Reading the interface of a minibinder against a bacterial deaminase

The target is 2-iminobutanoate/2-iminopropanoate deaminase from Acidobacteriota, or possibly one domain of it. Its binding site combines a loop with a neighbouring helical surface.

Target sequence: MNLMKSARTKQSLVLAALITLSASATAFAQNKVIGFTKGTPLSEGYIAGNTLYIAGHIGTDAQGKVIGIDITQQTTNAIVAVKKVIEDAGFQDADIVSVTIYVTDLNDVPAMNAVYKKLIPDPKPARATVQVAGLIGGAKIEISAIAVKH

Starting binder, 92 residues: SVEELKALKKAYKALKKQYIPLEEEYRDLQDELKNNKKLSDKDRKKIKKEIAEVKAEVNAVFAPMVVLLLAMQEVRKFIYATGGKEDPDDDD

Predicted structure:
Amino acid sequence: MNLMKSARTKQSLVLAALITLSASATAFAQNKVIGFTKGTPLSEGYIAGNTLYIAGHIGTDAQGKVIGIDITQQTTNAIVAVKKVIEDAGFQDADIVSVTIYVTDLNDVPAMNAVYKKLIPDPKPARATVQVAGLIGGAKIEISAIAVKH
Amino acid sequence: SVEELKALKKAYKALKKQYIPLEEEYRDLQDELKNNKKLSDKDRKKIKKEIAEVKAEVNAVFAPMVVLLLAMQEVRKFIYATGGKEDPDDDD
């Protein structure tokens, strides 16, 4: 009688602990989407665990038109768009660990770097910079990033 | 402070509202110069002068926008260093 009661009590405690652990694990494993609208092809950001994946941003107005008259202004606008995703996700700019920069003209890299150095905090994240044949909307620059909460 | 960051964001948004129509004017003038094959040399010179004037106006609004971005960056560093948190619902 006592052994059967003890086994059922332990089984109920194990089941309650498993339910609690499963709910906690589900909450931790649940991805959080930033800036997704149903019917569109991408999210602005995607949180998996402590990692934020930030879509490529080209800095546009509310109608999706590229804004910025030169590489300096377009770089500023693209970084601001990336920073907005970081803020909306509850991350910090210092959490950026990886950046990929796509340009249509490598001659623009020095002017782009001047803006980037001012707006991206130290220590600077890892970065790739590549020239591509073209960017959406005729943009000069697109920036994607990965942030990790520390 | 979070209140200081909110005020800086509001000022930035106000400048961006001024910036966008000026850039649209700049692009429209550039497109006119590039695409209108019927322009006389006099008209081309006039449009080039207008482009230079609008470019100066664009840059005059853009410069303080950058100042505000740098100020927001410093305020965020201070909030983070003191254990504060930015409200994630703030529109930027």

Two binder helices cover the site. Binder E23, Y26, K55 and V58 gather around I69 in the target's loop, while binder Y19, N59 and F62 meet target Q73. Farther along, binder L69 rests on target V80, and binder K9 and R76 form salt bridges with target E87. All structures and binding changes here are computed predictions, not measurements.

With R27N and F62Y, the first candidate is predicted to hold the target more firmly. Binder N27 gives up arginine's hydrogen bond to the backbone of target G68. Binder Y62 keeps a ring against target Q73 and T76 and adds hydrogen bonds to target N77 and the Q73 backbone. The binder also shifts, and neither mutation can be credited alone. Both are carried forward.

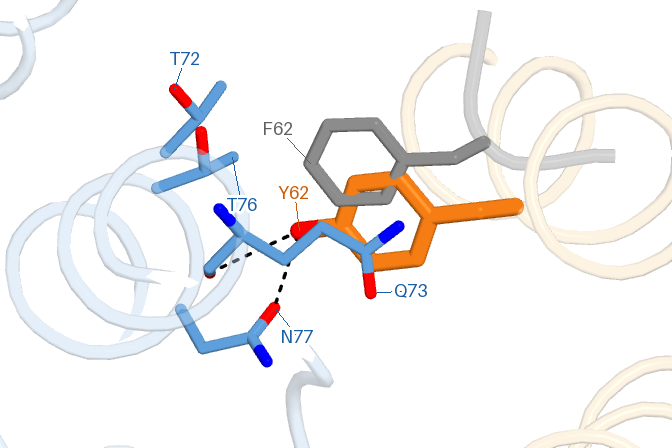
F62Y is shown with the old side chain gray, the new one orange, and target T72, Q73, T76 and N77 blue. In every panel, a dashed line is a polar contact in that particular model; a bond that most other predictions lack is treated as absent in the text.

Following I20L and E23W, predicted binding is greatly reduced. Binder I20 only grazes target I67, whereas E23 lies against target G68 and I69 and hydrogen-bonds to the G68 backbone. The candidate cannot be placed reliably, so its contacts are unknown. Tryptophan may be too bulky beside this loop, though I20L could contribute.

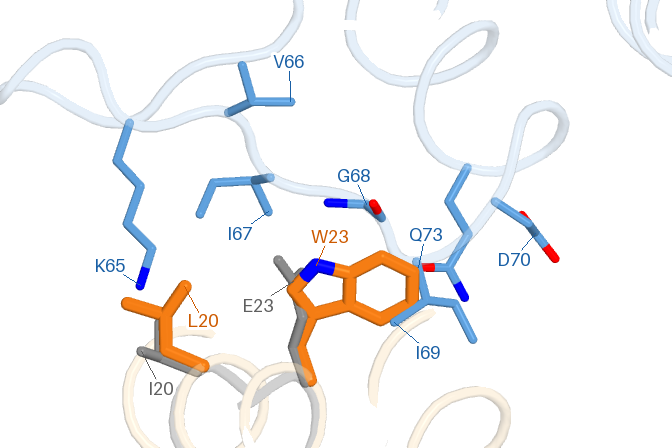
E23W and I20L are overlaid on the earlier pose, with target K65, V66, I67, G68, I69, D70 and Q73.

The modelled outcome of E24Y is a loss of binding. Binder E24 forms a salt bridge with target K65, and tyrosine merely leans on that lysine. A second salt bridge, from binder E86 to target K84, also disappears. In this pose, the ring's packing apparently does not repay the lost charge pairing.

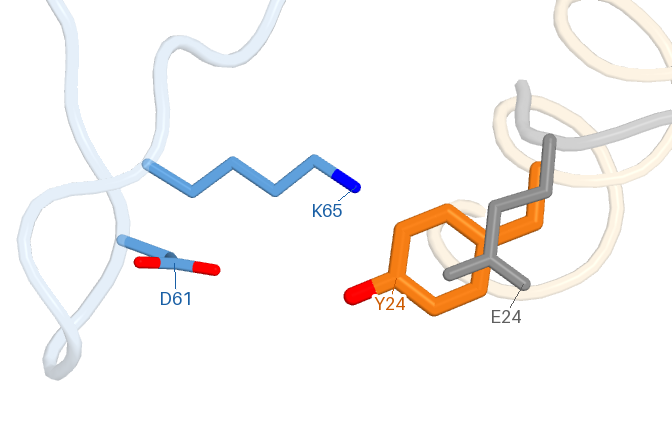
E24Y is shown with target D61 and K65.

Should V58S and R76K be adopted, the target is expected to be held far more weakly. Binder V58 touches target I69, and R76 pairs with target E87; after the mutations, no dependable pose emerges. Lysine preserves the positive charge, so putting a small polar serine beside isoleucine seems the likelier cause, although the two are not tested separately.

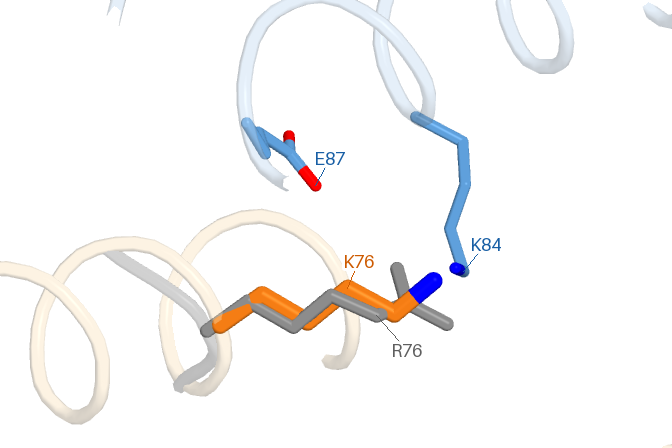
R76K is overlaid on the earlier pose, with target K84 and E87.

Relative to the best design so far, the candidate with K55H and N59M is predicted to bind much worse. Binder K55 lies along target I69, a reminder that lysine has a useful hydrocarbon stem, and N59 hydrogen-bonds to target Q73. The new placement is uncertain, but histidine lacks that long stem and methionine lacks the amide, so either could be responsible.

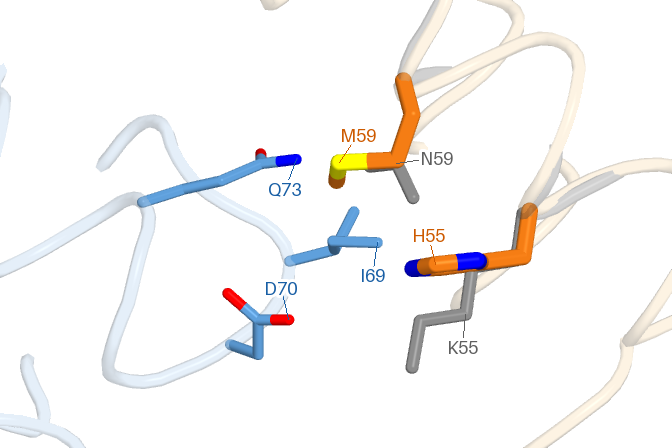
K55H and N59M are overlaid on the earlier pose, with target I69, D70 and Q73.

With Y62F and Y80H, the modelled binder holds the target about as firmly. Binder F62 loses tyrosine's hydrogen bonds but still covers target Q73, T76 and N77. Binder H80 lets go of target E87 and D88, while binder Q73 gains a hydrogen bond to target D93. This suggests that the ring at 62 matters more than its hydroxyl. The candidate is not kept.

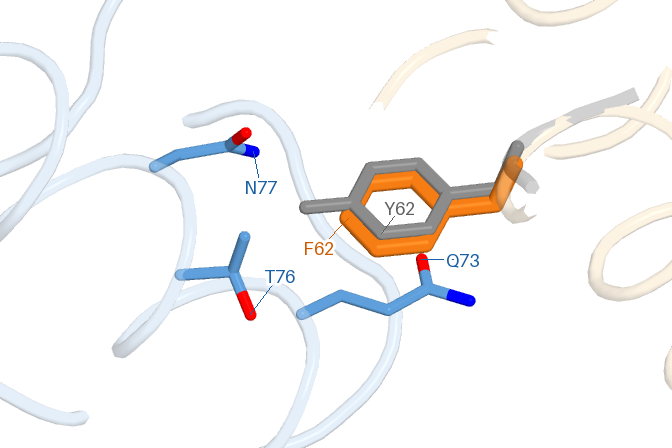
Y62F is shown with target Q73, T76 and N77.

Following Y26V, computed binding falls sharply. Binder Y26 rests against target I69, but valine makes no lasting contact and the binder adopts a different pose. Because this mutation stands alone, the loss belongs to position 26. Valine is hydrophobic, yet it probably lacks the reach needed here.

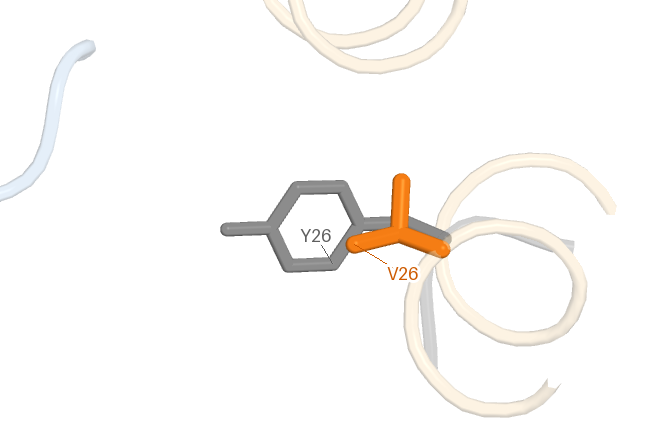
Y26V is shown with the old binder laid onto the new pose and no target residue near enough to draw.

The predicted outcome of E23V is a gain in binding. Binder V23 surrenders glutamate's hydrogen bond to the target backbone but touches target I67 as well as G68 and I69. A compact nonpolar group plausibly suits these two isoleucines better than a charge does. As the pose shifts, binder K9 pairs with target E87 and binder Y19 hydrogen-bonds to target N77. Note that binder E24 loses its salt bridge to target K65 and now sits near the similarly charged target D61. E23V joins the best design so far.

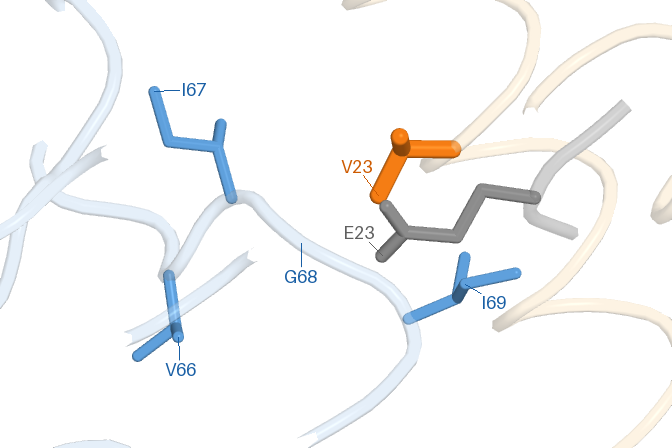
E23V is shown with target V66, I67, G68 and I69.

Should Y19F and V23I be adopted, the predicted hold on the target will be far weaker. Binder Y19 hydrogen-bonds to target Q73 and N77, which phenylalanine's side chain cannot do, and isoleucine adds bulk where V23 meets the target loop. Either small change might matter; without a trustworthy pose, the contacts cannot say which.

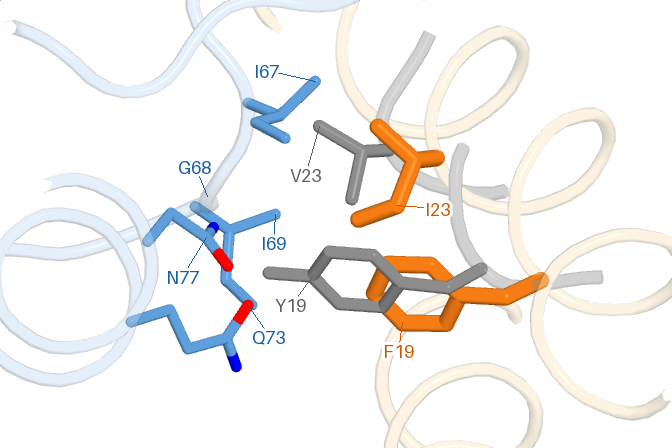
V23I and Y19F are overlaid on the earlier pose, with target I67, G68, I69, Q73 and N77.

Relative to the best design so far, a binder carrying Q73Y and R76E is expected to bind much worse. Binder Q73 hydrogen-bonds to target K83 and the K118 backbone; in the candidate's altered pose, tyrosine instead meets target K84, E87 and D88. Binder E76 loses arginine's salt bridge to target E87 and finds no stable partner. Charge repulsion is a reasonable suspect, though the tyrosine may share the blame.

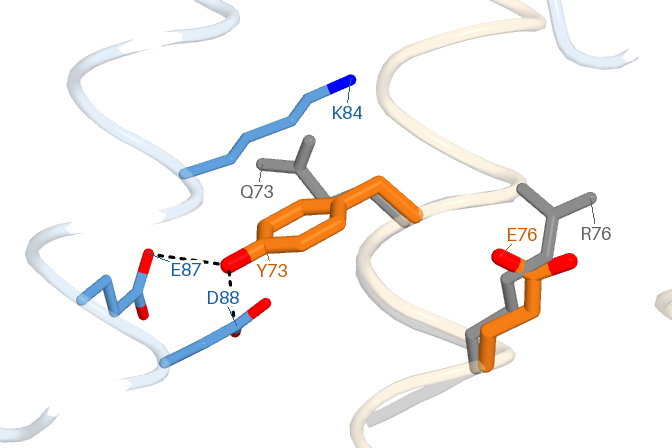
Q73Y and R76E are shown with target K84, E87 and D88, the old binder laid onto the new pose.

With V23F and N27M, the binder is predicted to hold the target far less firmly. Binder V23 fits against target I67, G68 and I69, while N27 just brushes target V66. The candidate has no reliable placement. Crowding at 23 would fit the earlier tryptophan and isoleucine results, but each of these larger residues arrives with a second mutation.

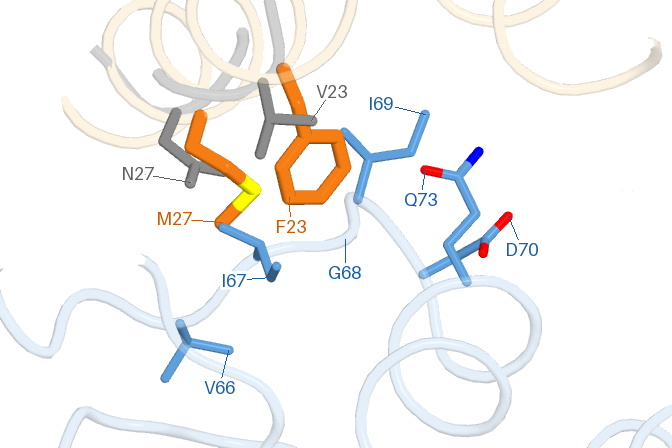
V23F and N27M are overlaid on the earlier pose, with target V66, I67, G68, I69, D70 and Q73.

Following K46E, modelled binding is essentially unaltered. Neither lysine nor glutamate at this position on the binder's second helix makes a persistent target contact, which probably explains why even a charge reversal is tolerated. The mutation is not carried forward.

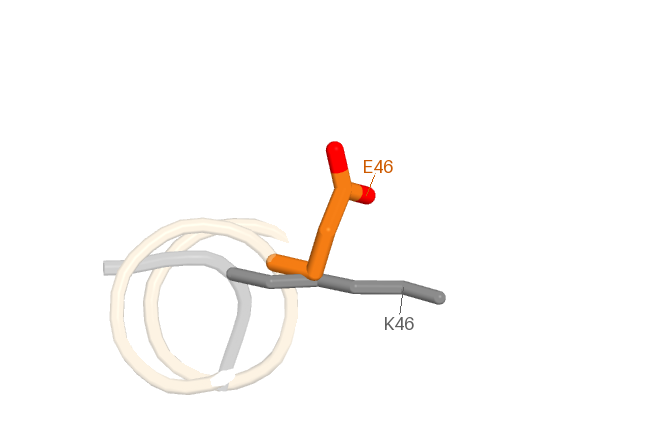
K46E is shown with no target residue near enough to draw.

The computed outcome of Y12I and N59F is a large loss of binding. Binder Y12 only skims target N77 and V80, whereas N59 hydrogen-bonds to target Q73. The new contacts cannot be assigned with confidence. Both nonpolar replacements of N59 accompany large losses, which suggests, without isolating it, that its small polar amide is valuable.

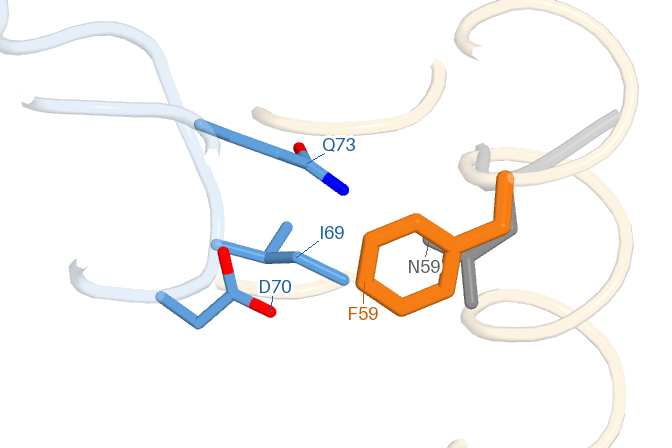
N59F is overlaid on the earlier pose, with target I69, D70 and Q73.

Should Y62S be adopted, the target is predicted to be held much more weakly. Binder Y62 now spreads over target T72, Q73 and T76 and hydrogen-bonds to T76. Serine scarcely reaches target Q73. It retains a hydroxyl but has neither the length nor the broad face of the ring, supporting the view that this position needs aromatic packing.

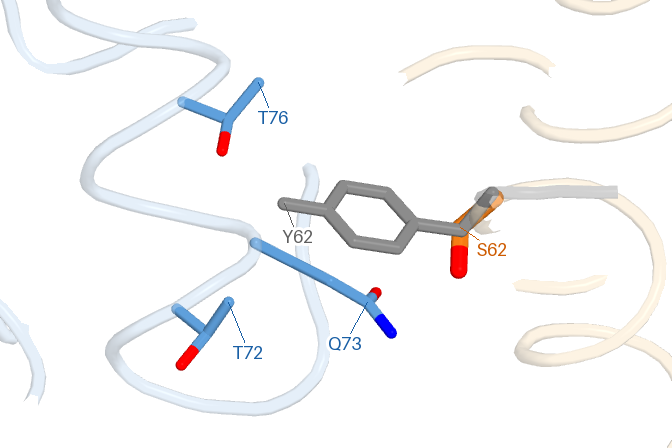
Y62S is shown with target T72, Q73 and T76.

Relative to the best design so far, the candidate with L69M and L70Y is modelled as binding far worse. Binder M69 keeps leucine's contact with target V80 and adds T76, while binder Y70 keeps target K118 and adds L119. Elsewhere, binder Y62 slips off target T72. These contacts do not readily explain so large a loss: touching more residues need not mean fitting better.

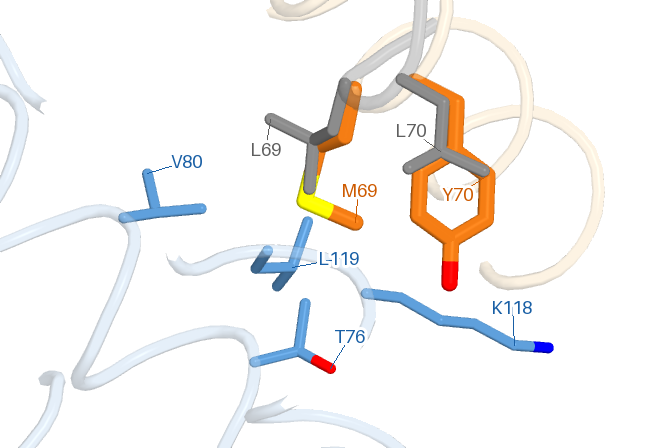
L69M and L70Y are shown with target T76, V80, K118 and L119.

With E24Y and Y62F, the binder is predicted to hold the target more firmly. Binder Y24 replaces an acid near target D61 with a hydrogen bond to it, and packs against target D61 and K65. Binder F62 stays on target Q73 and T76, giving up the T72 contact and the hydrogen bond to T76. Earlier, E24Y costs a salt bridge; here it may relieve a repulsion instead, although its effect is not separated from that of Y62F. Both are kept.

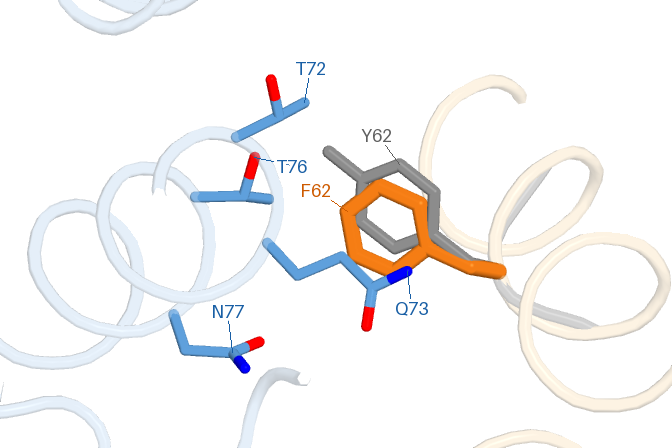
Y62F is shown with target T72, Q73, T76 and N77.

This last candidate is the best overall, with predicted binding far better than the start's. It carries E23V, E24Y and R27N, and position 62 is back to phenylalanine.

Final binder: SVEELKALKKAYKALKKQYIPLVYEYNDLQDELKNNKKLSDKDRKKIKKEIAEVKAEVNAVFAPMVVLLLAMQEVRKFIYATGGKEDPDDDD

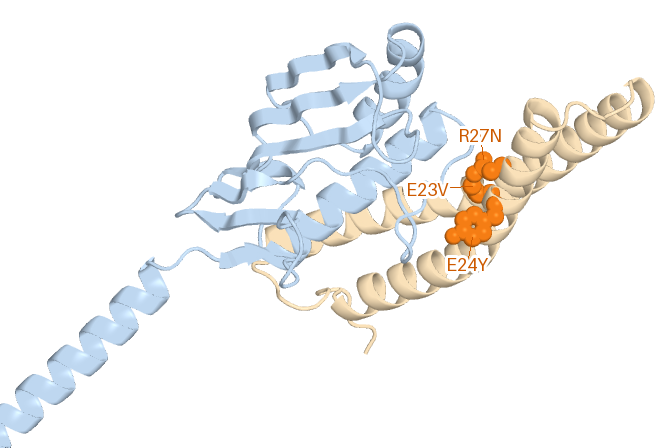
The final complex is shown with the target pale blue, the binder pale orange, and side chains that differ from the start as orange spheres.

The predictions favor a binder that surrounds target I69 with nonpolar surface, supplied by a compact valine at 23, the ring of Y26, V58 and the stem of K55. Around target Q73, they favor an aromatic ring at binder position 62, with the hydroxyl apparently optional, and hydrogen bonds from binder Y19 and N59. With V23 and F62 present, tyrosine at 24 suits target D61 and K65. Farther along, the favored design keeps binder L69 and L70 against target V80 and K118, binder Q73 bonded to target K83, and positive charges at 9 and 76 facing target E87.

The clearest things to avoid are small side chains at binder positions 26 and 62. Paired mutations also argue, less directly, against anything larger than valine at 23, removing the hydrogen-bonding groups at 19 and 59, a polar residue at 58, an acid at 76, and replacing the leucines at 69 and 70 together.